# Mutating a nanobody against a universal stress protein

The target is a universal stress protein from Pseudomonadota: MISRILVAYDGSDPANKAFSFALDLAKRYQASISVVAIAKPPEFGDDVETEAILENSQKHYRHLLARLKPKALAEGVNTTFEVAVGHPAEQIIYHAEKDKADLIVMGHRGKGFFERLRLGSVSRDVIHYAHCAVTVVR

The starting nanobody, numbered sequentially along its chain: QVQLVESGGGLVQAGGSLRLSCAASGSKYPIEFYGWYRQAPGKQRDFLAVISLGGDAKYADSVKGRFTISRDNAKNTAYLQMNSLKVEDTAVYYCAAIGTEERASMYWGQGTQVTVSS

Backbone model:
Amino acid sequence: MISRILVAYDGSDPANKAFSFALDLAKRYQASISVVAIAKPPEFGDDVETEAILENSQKHYRHLLARLKPKALAEGVNTTFEVAVGHPAEQIIYHAEKDKADLIVMGHRGKGFFERLRLGSVSRDVIHYAHCAVTVVR
Amino acid sequence: QVQLVESGGGLVQAGGSLRLSCAASGSKYPIEFYGWYRQAPGKQRDFLAVISLGGDAKYADSVKGRFTISRDNAKNTAYLQMNSLKVEDTAVYYCAAIGTEERASMYWGQGTQVTVSS
């Protein structure tokens, strides 16, 4: 039975659909949701520039997650929102294990211009390495 | 750890008014959203209203026009003004909140009883 759902969120249209799907499931199963967005640190620059870029990225994702909060409240679904720092697929899998998620829900692709029928690299990696069920939403 | 305490419940005659408060404590960060809910015995919890940090509010259709959510950010407190109360409004009323922190959880109060007598 589904009791703990992790949603990977990057603000894309598929991610928005994934969150709505997860909310509907959580209501039906009386499950809780953890929403995680991942800020990837830059690989170059001095320490001051790198820190500033990462801080702005974290602020961006906090803003994106804030838009989801009233939806979770309106549905009465216990939800946690978090911005994590690191590689997206690794952080999604790590948080799913840490939170003991029964299900990962994510968009089939992130923000990009690839064909809408192809899986993005993050969702592909999560499907390969996750230790729980994964639902990809288009 | 954030704690939410509801107050202001009690017994009121039908047609009367009541104002509920939800005081938040223990937060290092502002509360981003407050929500109000109610649950009558044997029924599911109903959403009533939500208010953002900036004061934007949304209401369930069942209470639109009779209930008003507001907040005082300096006091970390949200309010629910309930007017034209009906016997059907009898329930335990709950507050919920989500903060602005990097890992933001949804917090729930323990509830306050509202009883509307005819």
């Amino acid at each position: 039975m589904i009791s703990r759902i992790l949603v990977a969120y990057d603000g894309s249209d598929p991610a928005n659909k994934a969150f709505s799907f997860a909310l509907d499931l959580a209501k039906r199963y009386q499950a809780s949701i953890s929403v995680v967005a991942i800020a990837k640190p830059p690989e170059f620059g001095d320490d001051v520039e790198t820190e500033a870029i990462l801080e702005n990225s974290q602020k961006h994702y906090r803003h994106l997650l804030a838009r989801l909060k009233p939806k979770a409240l309106a549905e009465g679904v216990n939800t946690t929102f978090e911005v994590a720092v690191g590689h997206p697929a690794e952080q999604i899998i790590y948080h799913a294990e840490k939170d003991k998620a029964d299900l990962i829900v994510m968009g089939h692709r992130g923000k990009g211009f690839f064909e809408r029928l192809r899986l993005g690299s993050v969702s592909r990696d999560v499907i390969h390495y996750a230790h729980c069920a994964v639902t990809v939403v288009r | 750890q954030v704690q939410l305490v509801e107050s202001g419940g009690g017994l009121v005659q039908a047609g009367g008014s009541l104002r509920l408060s939800c005081a938040a404590s223990g937060s290092k960060y502002p509360i981003e959203f407050y929500g109000w809910y109610r649950q009558a015995p044997g029924k599911q919890r109903d959403f009533l209203a939500v208010i953002s940090l900036g004061g934007d509010a949304k209401y369930a259709d069942s209470v639109k026009g009779r209930f008003t959510i507001s907040r005082d950010n300096a006091k970390n407190t949200a309010y629910l003004q309930m007017n034209s109360l009906k016997v059907e409004d009898t329930a335990v009323y709950y507050c919920a909140a989500i903060g602005t922190e990097e890992r933001a959880s949804m917090y729930w109060g323990q509830g306050t009883q509202v009883t509307v007598s005819s």

All structures and effects on binding described here come from computational prediction, not from laboratory measurement.

Trial 1. With T100S and R103D applied in CDR3, binding is presumably much reduced. In the starting design, our first baseline, Thr100 only grazes the target, while Arg103 forms salt bridges with the target's Glu82 and Asp99. The variant yields no reliable pose. Aspartate would put a negative charge beside those acidic residues, a plausible cause, though the paired mutations cannot be judged separately. Neither is kept.

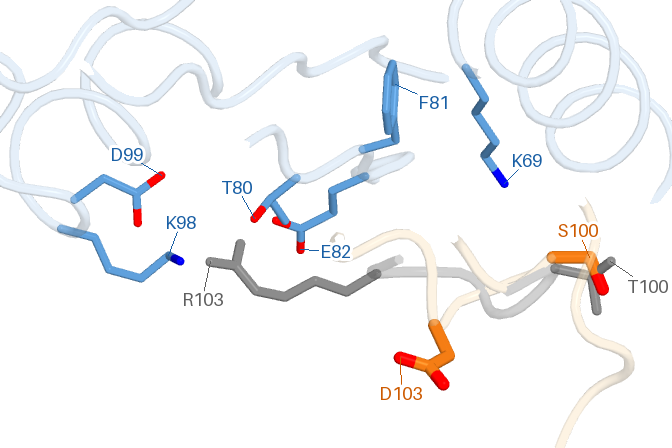
R103D and T100S laid onto the earlier pose near target Lys69, Glu82 and Asp99, with old side chains gray, new ones orange and target residues blue. Throughout, dashed lines are the polar contacts of just the one model drawn; the text goes by what most predictions agree on, which may be fewer bonds.

Trial 2. The E32M and T100Y variant's affinity is estimated to be far lower than the baseline's. Glu32, in CDR1, forms a salt bridge with Lys69 on a target helix. Methionine rests against that lysine but cannot pair with its charge. Tyr100 stays as peripheral as threonine was, so the lost bridge is the likelier explanation. The baseline stands.

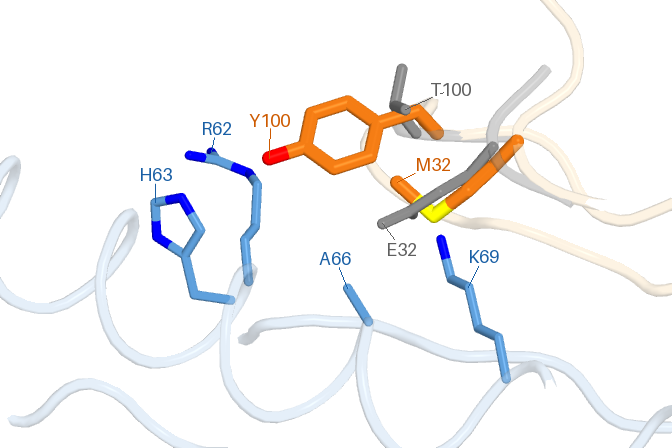
E32M and T100Y with target Arg62, His63, Ala66 and Lys69.

Trial 3. With I98V and R103K in place in CDR3, predicted binding is about the same as for the baseline. Val98, though smaller than isoleucine, still contacts the target's Lys69, Leu73 and Phe81. Lys103 keeps the salt bridge to target Glu82 but loses Asp99 and Thr80, and the binder's Ser105 loses its hydrogen bond to Thr80. Preserving a branched hydrophobe and a positive charge seems to be enough here, but with no gain, the baseline is unchanged.

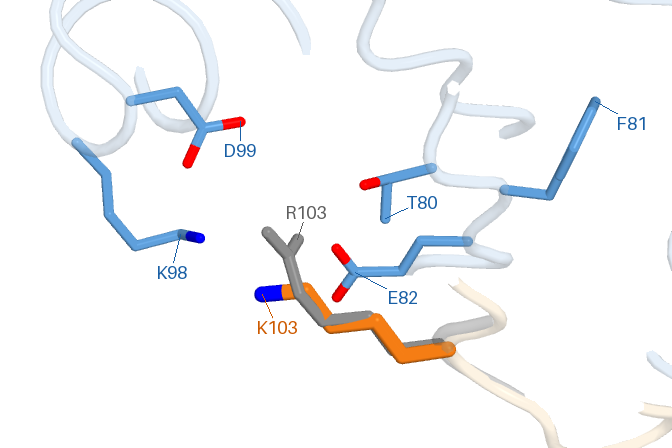
R103K with target Thr80, Glu82, Lys98 and Asp99.

Trial 4. The T100Q and S105T mutations, both in CDR3, are thought to leave the binder better able to bind. Ser105 donates or accepts a hydrogen bond with Thr80 on a target strand. Threonine keeps that bond and, with its extra methyl group, also packs against Thr80. Its branched shape generally suits an extended backbone too. Gln100 merely brushes target Lys69. Either mutation could be responsible, and both enter the new baseline.

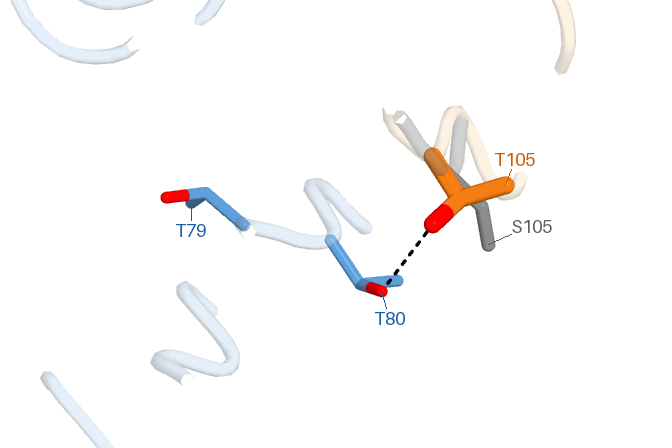
S105T with target Thr79 and Thr80.

Trial 5. With E32M in CDR1 and M106N in CDR3 applied, binding is presumably sharply reduced. Met32 lies against the target's Ala66 and Lys69, again without a salt bridge. Met106 had nestled among target Ala72, Leu73, Val77 and Asn78. Asparagine retains only the Asn78 packing and adds hydrogen bonds to the backbone of Val77 and Thr79, while the binder's Val50 loses touch with Leu73. The new bonds apparently cannot offset these losses, and the pair is dropped.

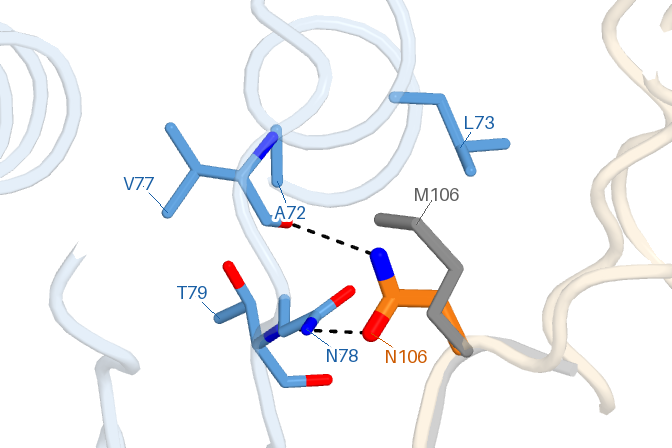
M106N with target Ala72, Leu73, Val77, Asn78 and Thr79.

Trial 6. The affinity of the variant carrying I98G and A104L in CDR3 is estimated to be far below the baseline's. Glycine removes the side chain that lay against target Lys69 and Leu73, and the binder shifts. Residue 104 now pairs its backbone with target Thr79 instead of Phe81, with the leucine against Ala72 and Leu73. The framework gains contacts, but CDR1 loses its hold on target Lys69 and Pro70. Removing bulk at one site and adding it at another probably disturbs the fit. Both are discarded.

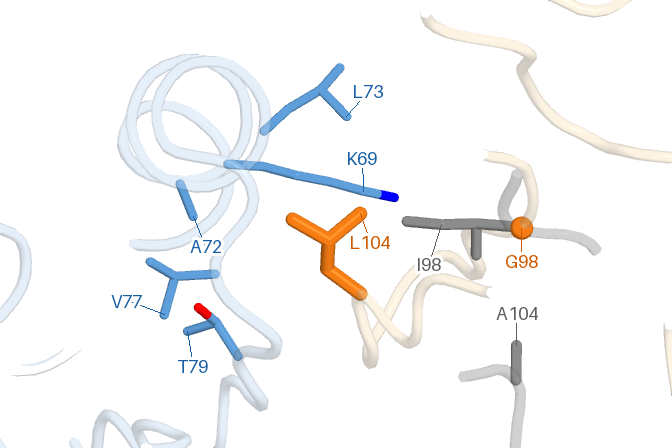
A104L and I98G, with the old binder laid onto the new pose, near target Lys69, Ala72, Leu73 and Thr79.

Trial 7. With E32P in CDR1 and R103L in CDR3, modelled binding is much weaker than for the baseline. No dependable pose emerges, so only the old contacts can guide us. Glu32 paired with target Lys69 and Arg103 with target Glu82, and neither replacement carries a charge. Proline may also constrain CDR1. The baseline is retained.

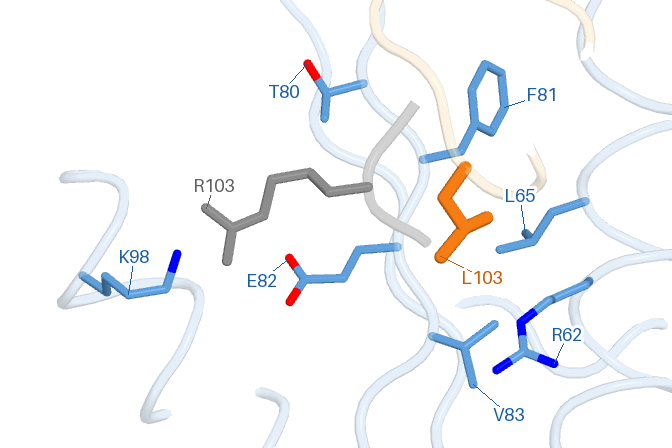
R103L with target Thr80, Phe81, Glu82 and Lys98.

Trial 8. E32M together with T105P is thought to leave the binder far less able to bind. Met32 once more forfeits the bridge to target Lys69. Pro105 has no hydroxyl for target Thr80, and its ring restricts the backbone. Its neighbors Ala104 and Thr105's other flanking residue, Met106, lose their backbone bonds to target Phe81 and Thr79, and Arg103 bonds to Phe81 instead. Proline probably disrupts the strand-like pairing of CDR3 with the target. Neither mutation is kept.

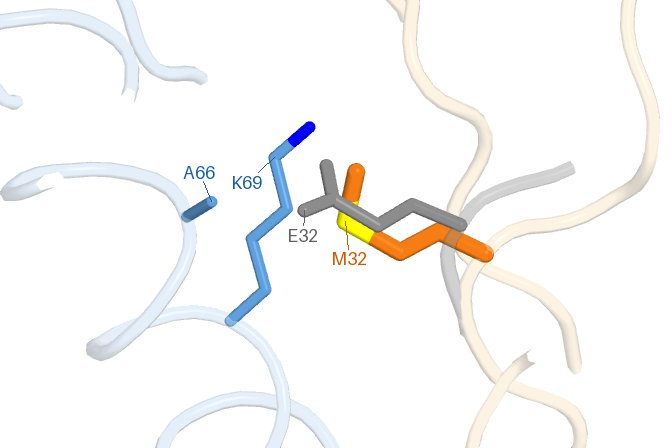
E32M with target Ala66 and Lys69.

Trial 9. With E102R and A104K applied in CDR3, binding is presumably greatly reduced. In the baseline, Glu102 forms a salt bridge with target Arg62, and Ala104 pairs its backbone with target Phe81. The variant cannot be placed with confidence. Arg102 might repel Arg62, while a long, charged lysine might not fit where alanine sits close to the target strand. The baseline stays.

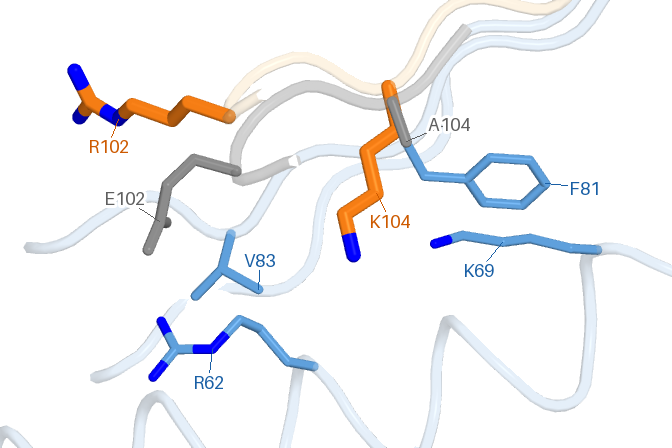
A104K and E102R with target Arg62, Lys69, Phe81 and Val83.

Trial 10. The Y34F and T105S variant's affinity is estimated to be close to the baseline's. Residue 34, in CDR1, makes no lasting target contact with or without its hydroxyl. Ser105 gives up the packing against target Thr80 but keeps the hydrogen bond. This suggests that the threonine methyl adds little, and cautions against crediting it alone for trial 4. The baseline keeps Tyr34 and Thr105.

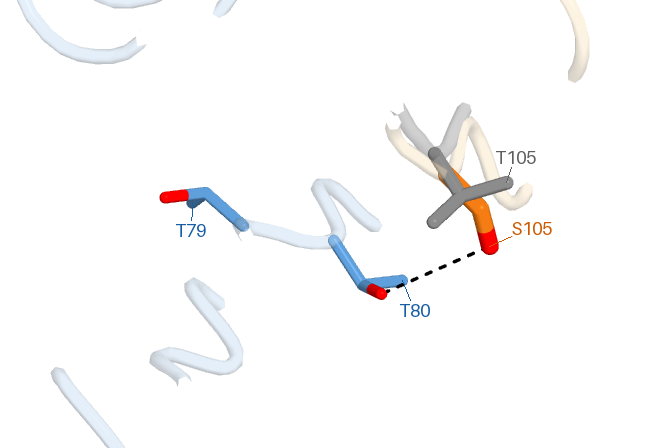
T105S with target Thr79 and Thr80.

Trial 11. With I98E and G99S in place in CDR3, predicted binding is far weaker than for the baseline. Ile98 had rested on target Lys69 and Leu73, and the backbone of Gly99 had hydrogen-bonded to Lys69. The variant has no trustworthy pose. Glutamate would bring a charge against hydrophobic Leu73, and serine may not tolerate a backbone shape that glycine allows. Both are set aside.

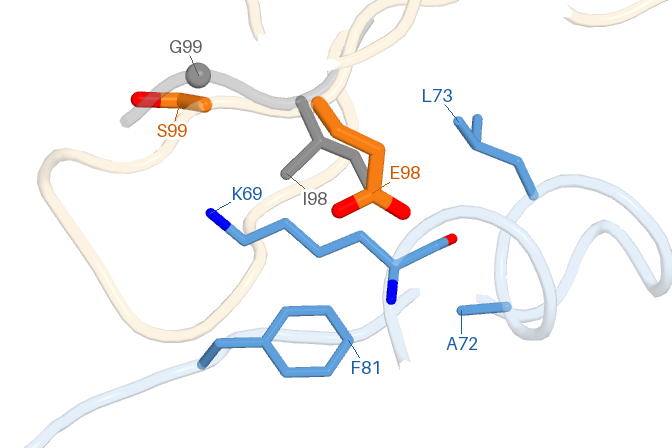
I98E and G99S laid onto the earlier pose near target Lys69, Ala72, Leu73 and Phe81.

Trial 12. The Q100Y and M106H mutations are thought to make the binder much less able to bind. Tyr100 has no consistent target contact, where glutamine had very little. His106 keeps most of methionine's packing, against target Ala72, Leu73 and Asn78, and adds hydrogen bonds to the backbone of Val77 and Thr79. The contacts do not explain so large a drop. The baseline is unchanged.

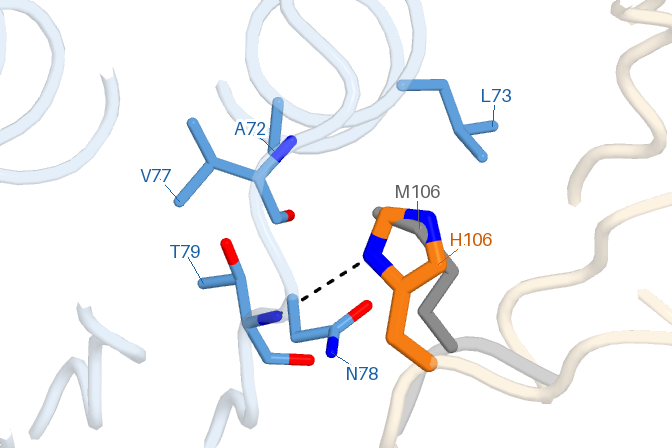
M106H with target Ala72, Leu73, Val77, Asn78 and Thr79.

Trial 13. With E102P and M106T applied in CDR3, binding is presumably enhanced. Pro102 gives up the salt bridge to target Arg62 and only skims Phe81, Glu82 and Val83. Thr106 sheds methionine's contacts with target Ala72, Leu73 and Val77, but keeps the Asn78 packing and the backbone pairing with Thr79, and adds a side-chain hydrogen bond to the Thr79 backbone. Since asparagine and histidine made such a bond too, it is unlikely to be the whole explanation. Proline may stiffen the loop, or threonine may favor its extended shape. Both join the baseline.

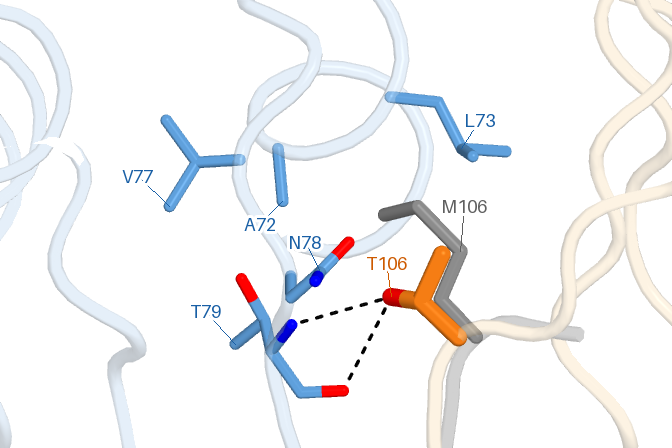
M106T with target Ala72, Leu73, Val77, Asn78 and Thr79.

Trial 14. The G99S and A104G variant's affinity is estimated to be far lower than that of the updated baseline. Ser99 loses the backbone hydrogen bond that glycine made to target Lys69. Gly104 still pairs with target Phe81, though its flexibility could make that pairing costlier to hold. The lost bond is the visible change, but a loosened CDR3 may contribute. Neither mutation is carried forward.

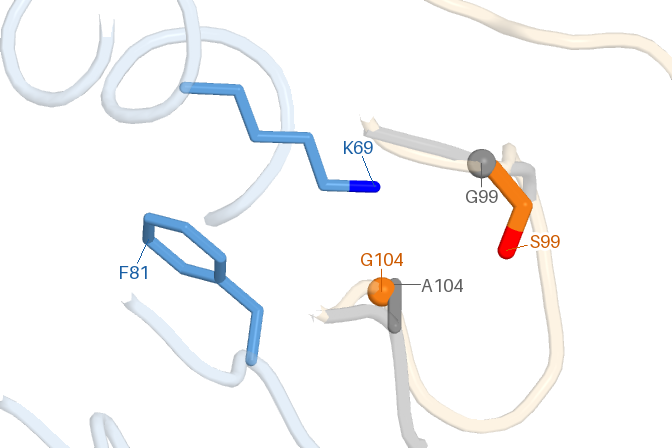
A104G and G99S with target Lys69 and Phe81.

Trial 15. With I98W and G99S in place, expected binding is much weaker than for the baseline. No credible pose is found. Isoleucine fits among the target's Lys69, Leu73 and Phe81, a space that may be too small for tryptophan. However, G99S has accompanied a large drop each time it has appeared, so tryptophan cannot be blamed on this evidence alone. The baseline holds.

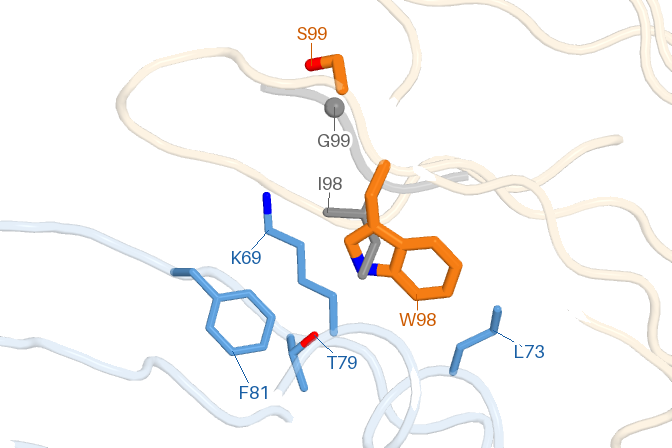
I98W and G99S with target Lys69, Leu73, Thr79 and Phe81.

Trial 16. A96G and R103N, both in CDR3, are thought to leave the binder less able to bind. Residue 96 is only marginally in contact with target Leu73, before and after. Asn103 still lies against target Glu82, but being short and neutral, it loses the salt bridges to Glu82 and Asp99. New packing by the binder's Thr106 on target Thr79 and by Trp108 on Leu73 apparently does not compensate. The pair is not kept.

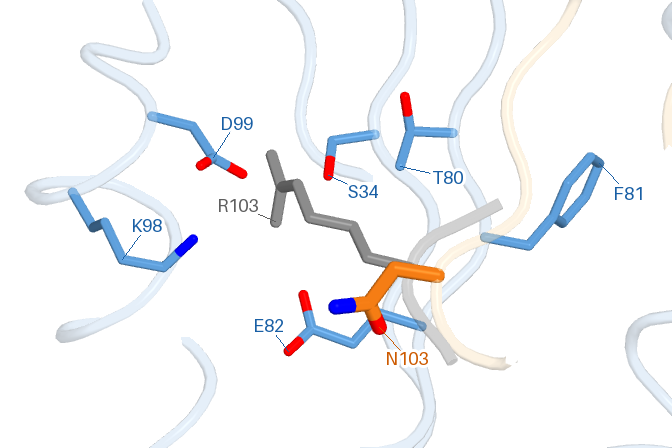
R103N with target Thr80, Glu82, Lys98 and Asp99.

Trial 17. With F33L in CDR1 and R103T in CDR3 applied, binding is presumably reduced by a wide margin. Leu33 touches the same helix residues as phenylalanine, the target's Lys69, Pro70 and Leu73, though with a smaller side chain. Thr103 hardly reaches the target strand and forms no salt bridge. Losing the positive charge is a likely cause, perhaps compounded by losing the aromatic ring. The baseline remains.

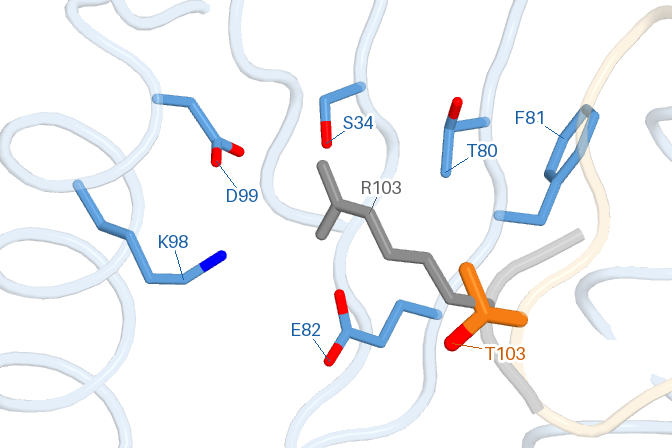
R103T with target Thr80, Phe81, Glu82 and Asp99.

Trial 18. The F33Y and T105V variant's affinity is estimated to be lower than the baseline's. Tyr33 preserves the packing on target Lys69, Pro70 and Leu73. Valine resembles threonine in shape and still packs against target Thr80, but has no hydroxyl to bond with it. The binder's Thr106 gains a hydrogen bond to target Thr79, while Arg103 loses its bridge to Asp99. The missing hydroxyl at 105 plausibly matters, although Tyr33 may share the cost. Neither is adopted.

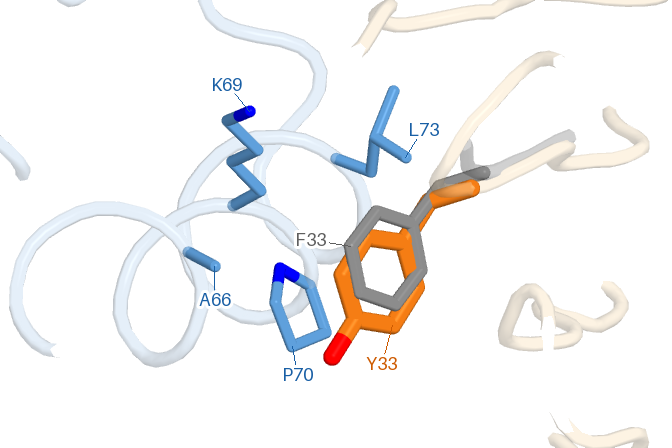
F33Y with target Ala66, Lys69, Pro70 and Leu73.

The best design is the baseline from trial 13, which carries T100Q, E102P, S105T and M106T. It has a confidently modelled interface and is predicted to bind better than the starting nanobody.

Its sequence is: QVQLVESGGGLVQAGGSLRLSCAASGSKYPIEFYGWYRQAPGKQRDFLAVISLGGDAKYADSVKGRFTISRDNAKNTAYLQMNSLKVEDTAVYYCAAIGQEPRATTYWGQGTQVTVSS

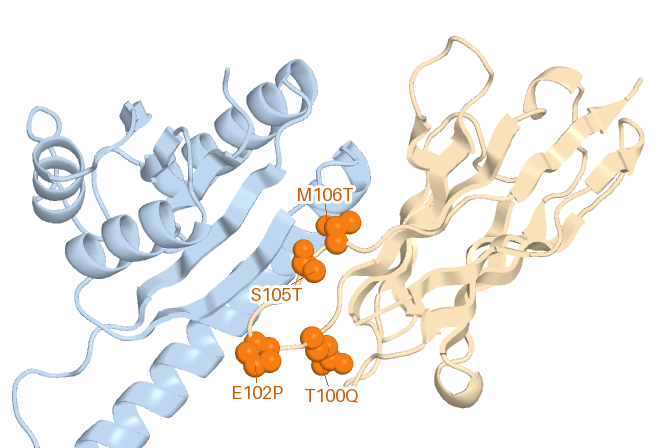
The whole final complex, with the target pale blue, the binder pale orange and side chains that differ from the start as orange spheres.

The predictions favor a binder that grips the target's helix around Lys69 and Leu73 while running CDR3 along the strand from Thr79 to Glu82. On the helix, they favor glutamate at binder position 32 to pair with Lys69, phenylalanine at 33, a branched hydrophobe such as isoleucine or valine at 98, and glycine at 99. The binder's Tyr37, Arg45, Phe47, Val50 and Trp108, never mutated here, add contacts with the end of that helix and the following loop.

Along the strand, the predictions favor a long, positive side chain at binder position 103 to meet target Glu82, alanine at 104, and threonine or serine at 105 to bond with target Thr80. Threonine at 106 is favored in combination with proline at 102, and glutamine at 100 arrived together with Thr105. Because every trial pairs mutations, these preferences remain inferences. The changes to avoid appear to be removing the charge at 32 or 103, replacing Gly99, greatly altering size or polarity at 98 or 104, and putting proline at 105, where the binder's backbone pairs with the target on either side.